# Mutating a nanobody against an SCP2 domain-containing protein

The target, an SCP2 domain-containing protein from Alphaproteobacteria: MGDAHAHAGAAAFEGRMDISGSGFWDLLVAAAADDADLCGKAAHARACAFAVRIDDAQHLLEFHRGVLARLEGKDLTGIRFSISGPRSEWEKVITGAIPYARAINVFHGRLRVEGDALSVLWMTPALWQLWRVSARLVGGIGHG

The starting nanobody, numbered sequentially: EVQLVESGGGLVQAGGSLRLSCVASGITSSKHAMAWYRQPPGNERDWVATITDSAAALADSVKGRFTVSRDNAKNTLYLQMNSLEPEDTATYYCWDFKHRIWGQGTLVTVSS

The predicted pose of the binder on its target:
């Protein structure tokens, strides 16, 4: 409380979500459709499918014509890149506790980006906004 | 001033159903995201369901058994809970993403 005056308390959200669960990713896709900034950043992207891997869980996603969608099944044929890493690092990104750029830094981050470099470059602004959307969904004050 | 009041909780046998309501007062009509969370005894609040402007999503543990909906004319969020299990025993809270407030909670007890 007062004893931690050097610790600036952001508004703490008391809720917990299982970010490895399919339900969370369904929610994120729905919220992305409602976020005008994300839709704008994704409007220039060609169809680009990618994988999010959280420990052993995998979620396939695609931006197509500025819209994020889940890809059903496990067909990796069209996947341009993947972002993989431990649940603990993903939780920090998804809640906004650390910037995405820090999490994918090859020297300091615990998320690894693998695949087509141009696709990664093209998707970076949309990915940054996507994690801001996720932070709002978990009740946190998003990091900008 | 905005307040959220949950109701509809109670004691129910496994396999039964309940419908929870969350009434928002002090709000002008608005289509913003709202959610249900639940807090089992001695545990943290776990996400159950969210309804947004365009869609609804549910946690994996309740998919197929629970449904979230709302009636904007009544400023009321609903959670329909079917096929209840003892593991669903918890205090259920609603959350308003715009005003960033919790309701007081309503207790659901599912006996075997």
């Amino acid at each position: 409380m007062g004893d931690a005056h050097a610790h600036a308390g952001a508004a703490a959200f008391e809720g917990r979500m299982d970010i490895s669960g399919s339900g969370f990713w369904d929610l994120l896709v729905a919220a992305a459709a409602d976020d005008a900034d994300l839709c704008g950043k994704a409007a220039h992207a060609r169809a680009c499918a990618f994988a999010v891997r959280i420990d052993d869980a995998q979620h396939l996603l695609e931006f197509h014509r500025g819209v994020l969608a889940r890809l059903e099944g496990k067909d990796l044929t069209g996947i341009r890149f993947s972002i993989s890493g431990p649940r603990s690092e993903w939780e920090k990104v998804i809640t906004g506790a650390i910037p995405y750029a820090r999490a994918i830094n090859v020297f300091h981050g615990r998320l690894r980006v693998e695949g087509d470099a141009l696709s990664v470059l093209w998707m970076t602004p949309a990915l940054w906004q996507l994690w801001r959307v996720s932070a709002r969904l978990v009740g946190g004050i998003g990091h900008g | 001033e905005v307040q959220l009041v949950e109701s509809g909780g109670g004691l129910v046998q496994a396999g039964g159903s309940l419908r929870l309501s969350c009434v928002a007062s002090g709000i002008t009509s608005s289509k913003h995201a709202m959610a249900w969370y639940r807090q089992p005894p001695g545990n943290e609040r776990d996400w159950v369901a969210t309804i947004t402007d365009s869609a609804a999503a549910l946690a994996d543990s309740v998919k197929g058994r629970f449904t979230v909906s709302r009636d904007n004319a009544k400023n009321t969020l609903y959670l329909q809970m079917n096929s209840l299990e003892p593991e669903d025993t918890a205090t259920y809270y609603c959350w308003d993403f715009k005003h960033r407030i919790w309701g007081q909670g309503t207790l659901v007890t599912v006996s075997s």

All structures and effects described here are a model's predictions, unverified by measurement.

## Glutamate in place of Asp53, methionine in place of Trp95, tryptophan in place of Phe97

Problem: The binder's Asp53 in CDR2 grazes target Asp34, while Trp95 and Phe97 in CDR3 rest on target Phe13 and Leu137, respectively. What happens?

Solution: Computed binding goes down sharply, with no reliable pose. Losing the aromatic pairing with Phe13 may contribute.

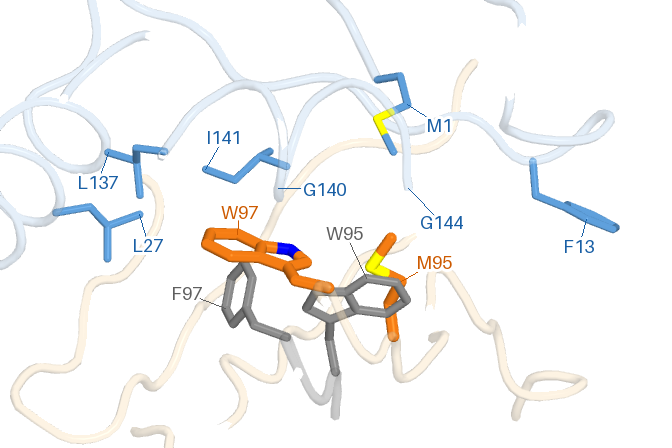
Positions 95 and 97 near target Phe13 and Leu137, with old side chains gray, new ones orange and target residues blue. In every panel, a dashed line is a polar contact in that particular model; the discussion ignores those that don't recur across predictions.

## Glycine in place of Ser54, leucine in place of Arg100

Problem: Binder Ser54 hydrogen-bonds to target Asp34, and Arg100 to the target's Gly139 backbone. Are these bonds dispensable?

Solution: The modelled interface deteriorates badly, leaving the pose uncertain. Neither new side chain can hydrogen-bond, a plausible cause.

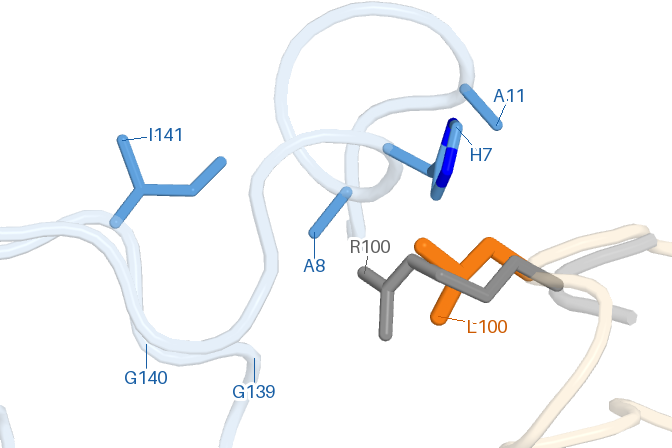
Leucine at 100 near target Gly139.

## Lysine in place of His32, proline in place of Phe97

Problem: Binder His32 in CDR1 has no stable partner; Phe97 touches target Leu137. How does the mutant fare?

Solution: Computed binding goes up, and this becomes the baseline. Lys32 is also unpartnered, but Pro97 touches target Leu137 and Val138. Binder Trp95 and Trp102 gain hydrogen bonds to the target backbone, perhaps because proline reshapes CDR3.

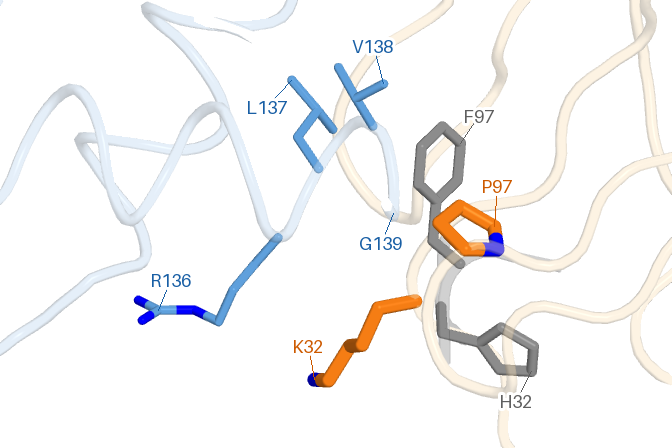
Lysine at 32 and proline at 97, with target Leu137 and Val138.

## Leucine in place of Ala57, proline in place of Trp95

Problem: Binder Ala57 meets target Gly23 and Leu27. Trp95 touches target Phe13 and Gly139 and bonds to Val138's backbone. Does another proline help?

Solution: Computed binding goes far down, and no dependable pose emerges. Proline cannot reproduce tryptophan's broad contact, and leucine may crowd the target helix.

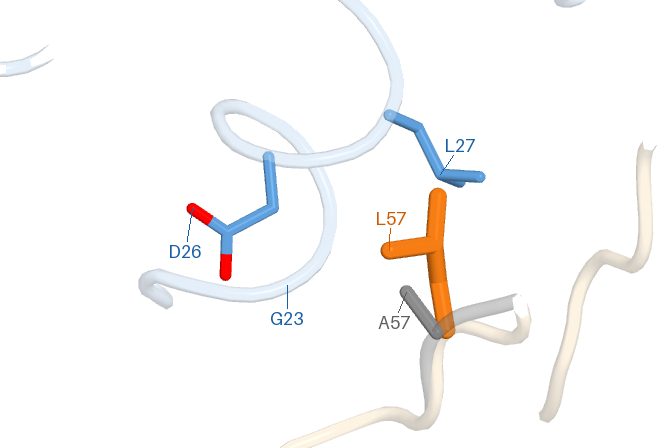
Leucine at 57 near target Gly23 and Leu27.

## Isoleucine in place of Thr52, leucine in place of Ala55, arginine in place of His99

Problem: Binder Thr52 skims target Leu27 and Leu137, Ala55 skims Leu27 and Ala30, and His99 has no lasting contact. What do larger residues do?

Solution: The modelled interface improves, giving a new baseline. Ile52 lies against target Ala30, Ala31 and Asp34, and Leu55 against Ala30; Arg99 stays free. The pose shifts, Ser54 loses its bond, and Trp95 now bonds to target Gly140. Nonpolar side chains probably suit the helix's exposed alanines.

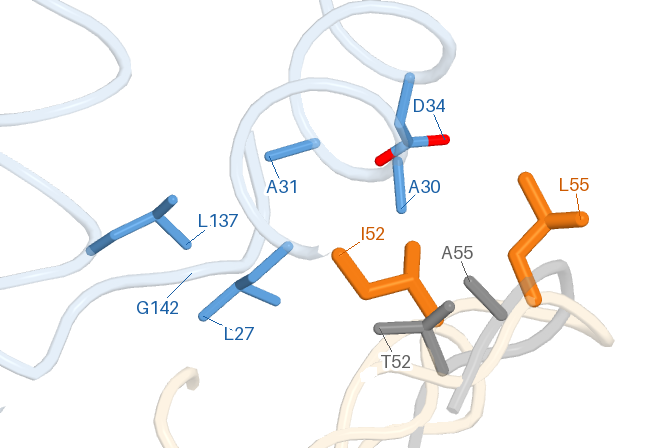
Isoleucine at 52 and leucine at 55 near target Ala30, Ala31 and Asp34.

## Threonine in place of Ile52, tyrosine in place of Ala57

Problem: Binder Ile52 covers target Ala30, Ala31 and Asp34; Ala57 touches Asp26 and Leu27. Can bulk move between them?

Solution: Computed binding goes down steeply. Tyr57 adds target Ala30, but the pose shifts, and Thr52 and Leu55 lose their hold. The ring apparently cannot make up for that packing.

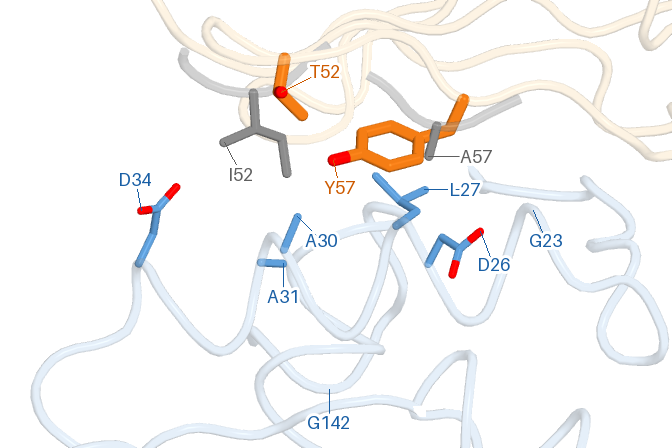
Threonine at 52 and tyrosine at 57 near target Leu27 and Ala30.

## Valine in place of Lys32, threonine in place of Leu55

Problem: Binder Lys32 now forms a salt bridge with target Asp34, and Leu55 touches Ala30. Will shorter residues serve?

Solution: The modelled interface deteriorates. Thr55 still reaches Ala30, but the salt bridge, a likely stabilizer, disappears, as do Pro97's contacts with target Ile141 and Gly142.

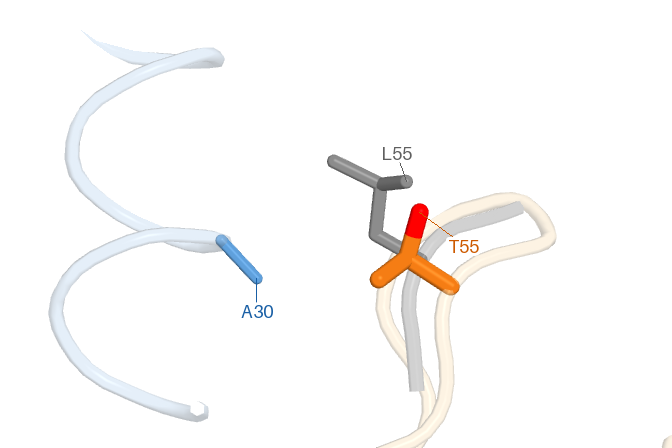
Threonine at 55 near target Ala30.

## Glycine in place of Ala57, tyrosine in place of Leu58, tyrosine in place of Pro97

Problem: Binder Ala57 touches target Asp26 and Leu27, Leu58 brushes Gly23, and Pro97 meets Ile141 and Gly142. What follows?

Solution: Computed binding goes down heavily, without a trustworthy pose. Glycine gives up a packing methyl, and losing proline may loosen CDR3.

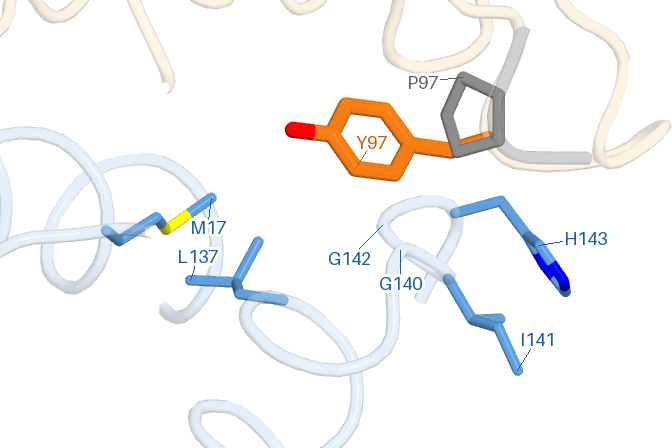
Tyrosine at 97 near target Ile141 and Gly142.

## Tyrosine in place of Lys32, aspartate in place of Ile52, valine in place of Arg100

Problem: Binder Lys32 and Ile52 both contact target Asp34; Arg100 bonds to target Gly139 and touches Ile141. How do the charge changes play out?

Solution: The modelled interface deteriorates greatly, in a different pose. Tyr32 is unpartnered, Asp52 bonds to target Trp122, and Val100 touches target Ile104. Asp34 plausibly repels the new aspartate from the original site.

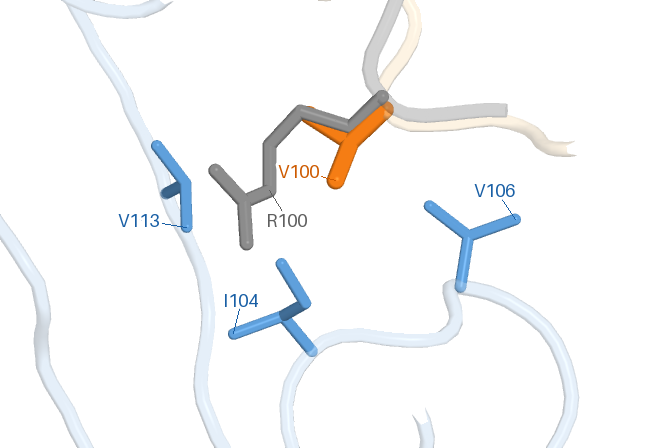
Valine at 100 near target Ile104.

## Glutamine in place of Leu58, serine in place of Lys98

Problem: Binder Leu58 only brushes target Gly23, and Lys98 has no regular partner. Do peripheral residues matter?

Solution: Computed binding goes far down. Binder Ile52 trades target Ala30 for Leu27, and Trp95 loses Gly140. The mutated residues' own contacts, essentially unchanged, do not explain this.

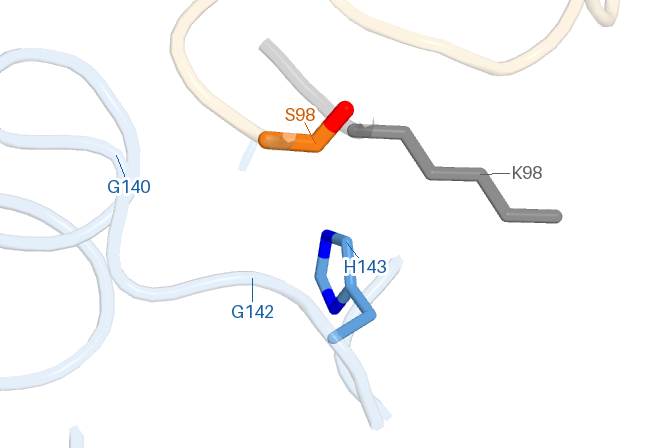
Serine at 98 near target Gly142 and His143.

## Glycine in place of Thr50, glycine in place of Leu58, aspartate in place of Pro97

Problem: Binder Thr50 rests on target Leu27, Leu58 grazes Gly23, and Pro97 meets Ile141 and Gly142. Is flexibility useful?

Solution: The modelled interface deteriorates severely, with no settled pose. Glycines may loosen CDR2, and aspartate brings charge to a nonpolar contact.

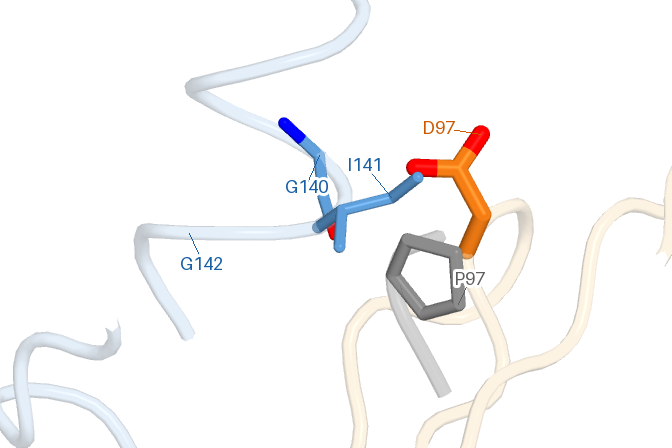
Aspartate at 97 near target Ile141 and Gly142.

## Arginine in place of Lys32, histidine in place of Ile52

Problem: Binder Lys32 pairs with target Asp34, beside Ile52 on Ala30, Ala31 and Asp34. Is keeping the positive charge enough?

Solution: Computed binding goes down sharply. Arg32 forms no lasting bridge, and His52 retains only Asp34, suggesting that shape matters as well as charge.

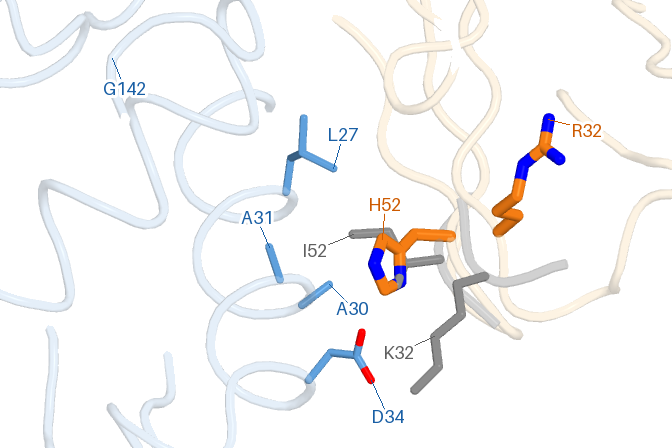
Arginine at 32 and histidine at 52 near target Ala30 and Asp34.

## Valine in place of Ile52, Ala57 and Ile101

Problem: Binder Ile52 and Ala57 line the target helix between Asp26 and Asp34; Ile101 makes no consistent contact. Are conservative mutations tolerated?

Solution: The modelled interface deteriorates markedly, and the pose changes. Val52 touches target Leu27 and Ala30, Val57 touches Gly23 and Leu27, and Val101 stays free. The fit seems sensitive to size.

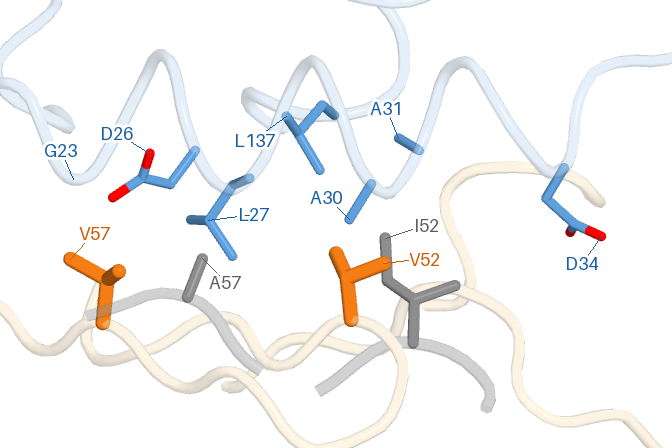
Valines at 52 and 57 near target Gly23, Leu27 and Ala30.

## Threonine in place of Asp53, phenylalanine in place of Trp95, asparagine in place of Arg100

Problem: Binder Asp53 sits near the like-charged target Asp34. Trp95 touches target Phe13 and bonds to Gly140, while Arg100 bonds to Gly139. Does removing the repulsion pay?

Solution: Computed binding goes far down, with no credible pose. Phenylalanine lacks tryptophan's hydrogen-bond donor and asparagine lacks arginine's reach, which may outweigh any relief.

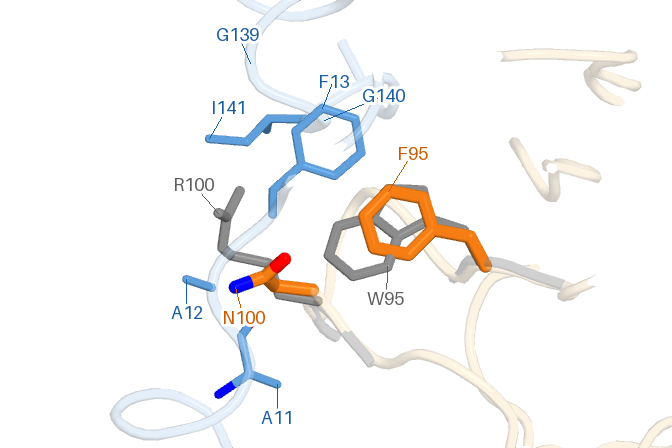
Phenylalanine at 95 and asparagine at 100 near target Phe13 and Gly139.

## Lysine in place of Thr50, isoleucine in place of Pro97

Problem: Binder Thr50 touches target Leu27; Pro97 touches Ile141 and Gly142. Is there room for more?

Solution: The modelled interface deteriorates drastically, and the pose is unresolved. Lysine may bury a charge against Leu27, while isoleucine lacks proline's rigidity.

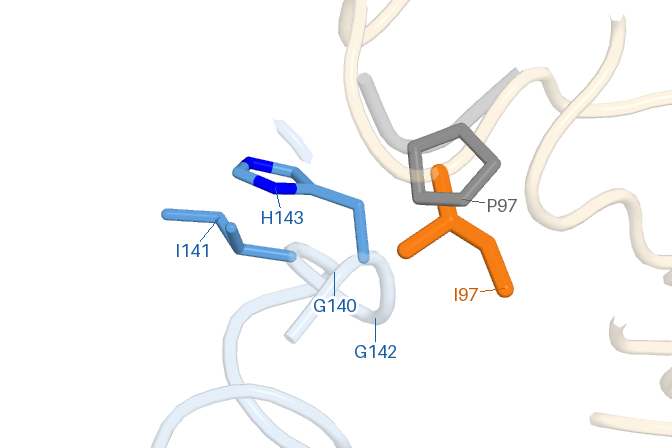
Isoleucine at 97 near target Ile141 and Gly142.

## Arginine in place of Leu58, tyrosine in place of Arg100, leucine in place of Ile101

Problem: Binder Leu58 skims target Gly23, Arg100 holds Gly139 and Ile141, and Ile101 is unpartnered. What results?

Solution: Computed binding goes down steeply, leaving no reliable pose. Tyrosine may be unable to copy arginine's bond to the target backbone.

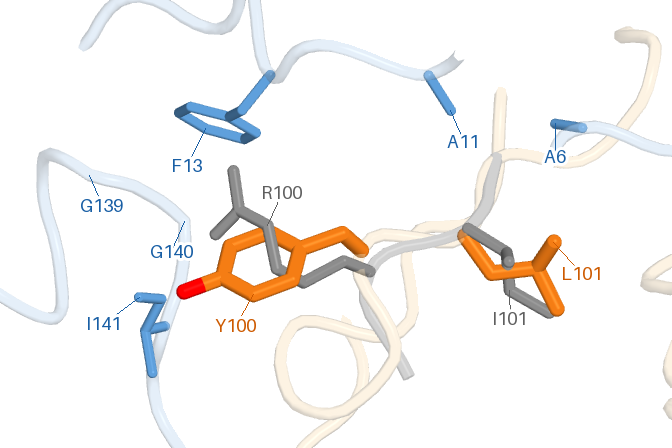
Tyrosine at 100 and leucine at 101 near target Phe13 and Gly139.

## Histidine in place of Ile52, tyrosine in place of Pro97

Problem: Binder Ile52 covers target Ala30, Ala31 and Asp34, and Pro97 meets Ile141 and Gly142. Do aromatic rings fit?

Solution: The modelled interface deteriorates greatly as the pose shifts. His52 keeps only Asp34, and Tyr97 merely grazes target Met17 and Leu27. Both rings appear to pack poorly.

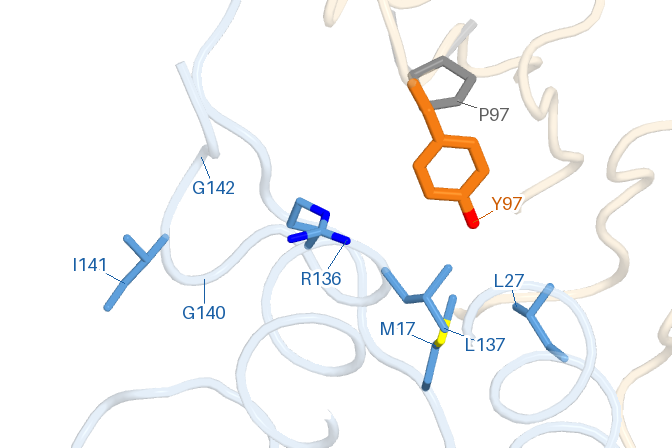
Tyrosine at 97 near target Met17 and Leu27.

## Histidine in place of Lys32, leucine in place of Thr50, glutamine in place of Lys98

Problem: Binder Lys32 pairs with target Asp34, Thr50 touches Leu27, and Lys98 is free. Can nonpolar packing replace charge?

Solution: Computed binding goes down sharply, with no convincing pose. Mostly neutral histidine probably forfeits the salt bridge, and leucine may be too bulky.

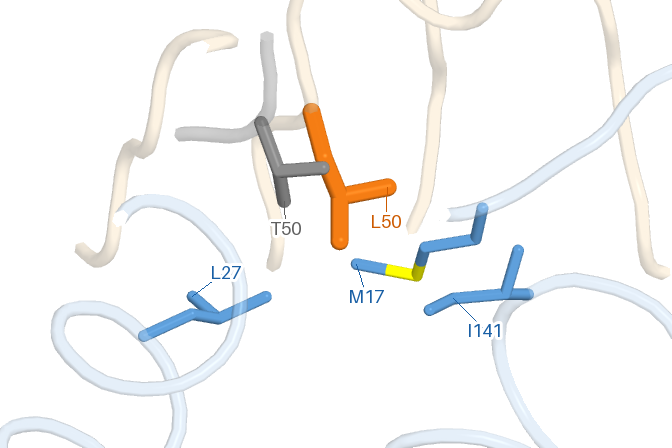
Leucine at 50 near target Met17 and Leu27.

## What the predictions favor

The best design carries Lys32, Ile52, Leu55, Pro97 and Arg99, and its computed binding is far above the start's: EVQLVESGGGLVQAGGSLRLSCVASGITSSKKAMAWYRQPPGNERDWVATIIDSLAALADSVKGRFTVSRDNAKNTLYLQMNSLEPEDTATYYCWDPKRRIWGQGTLVTVSS

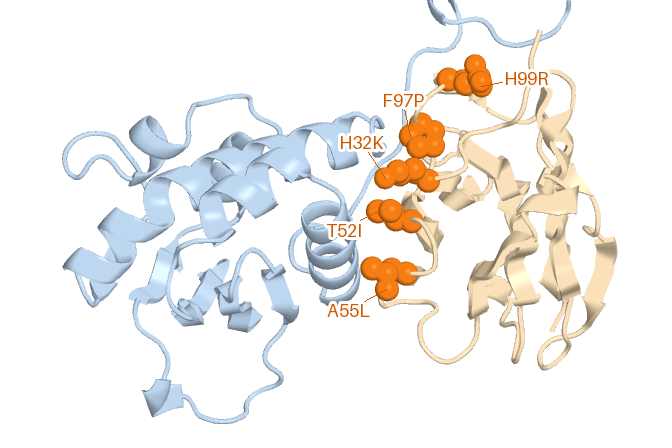
The final complex, with the target pale blue, the binder pale orange and mutated side chains as orange spheres.

The unmutated framework carries much of the modelled interface. Binder Glu44 and Asp46 pair with target Arg16, whose backbone bonds to Arg45 and Trp47. Trp47 also covers target Met17, Gly23, Phe24 and Leu27. Binder Tyr37 and Trp102 meet target Phe13, Asp60 bonds to the backbone at target Ser22 and Gly23, and Lys63 pairs with target Asp26.

Along the target helix, the predictions favor small binder residues at 50 and 57 against Leu27, isoleucine at 52 and leucine at 55 over the alanines, and lysine at 32 for Asp34. At the target's Gly139 to Gly142 loop, they favor compact Pro97, with Trp95 and Arg100 as hydrogen-bond donors.

They argue against polar residues at 52, bulk at 50 or 57, and replacing Trp95, Pro97 or Arg100. Every mutant combines several mutations, so each preference remains an inference.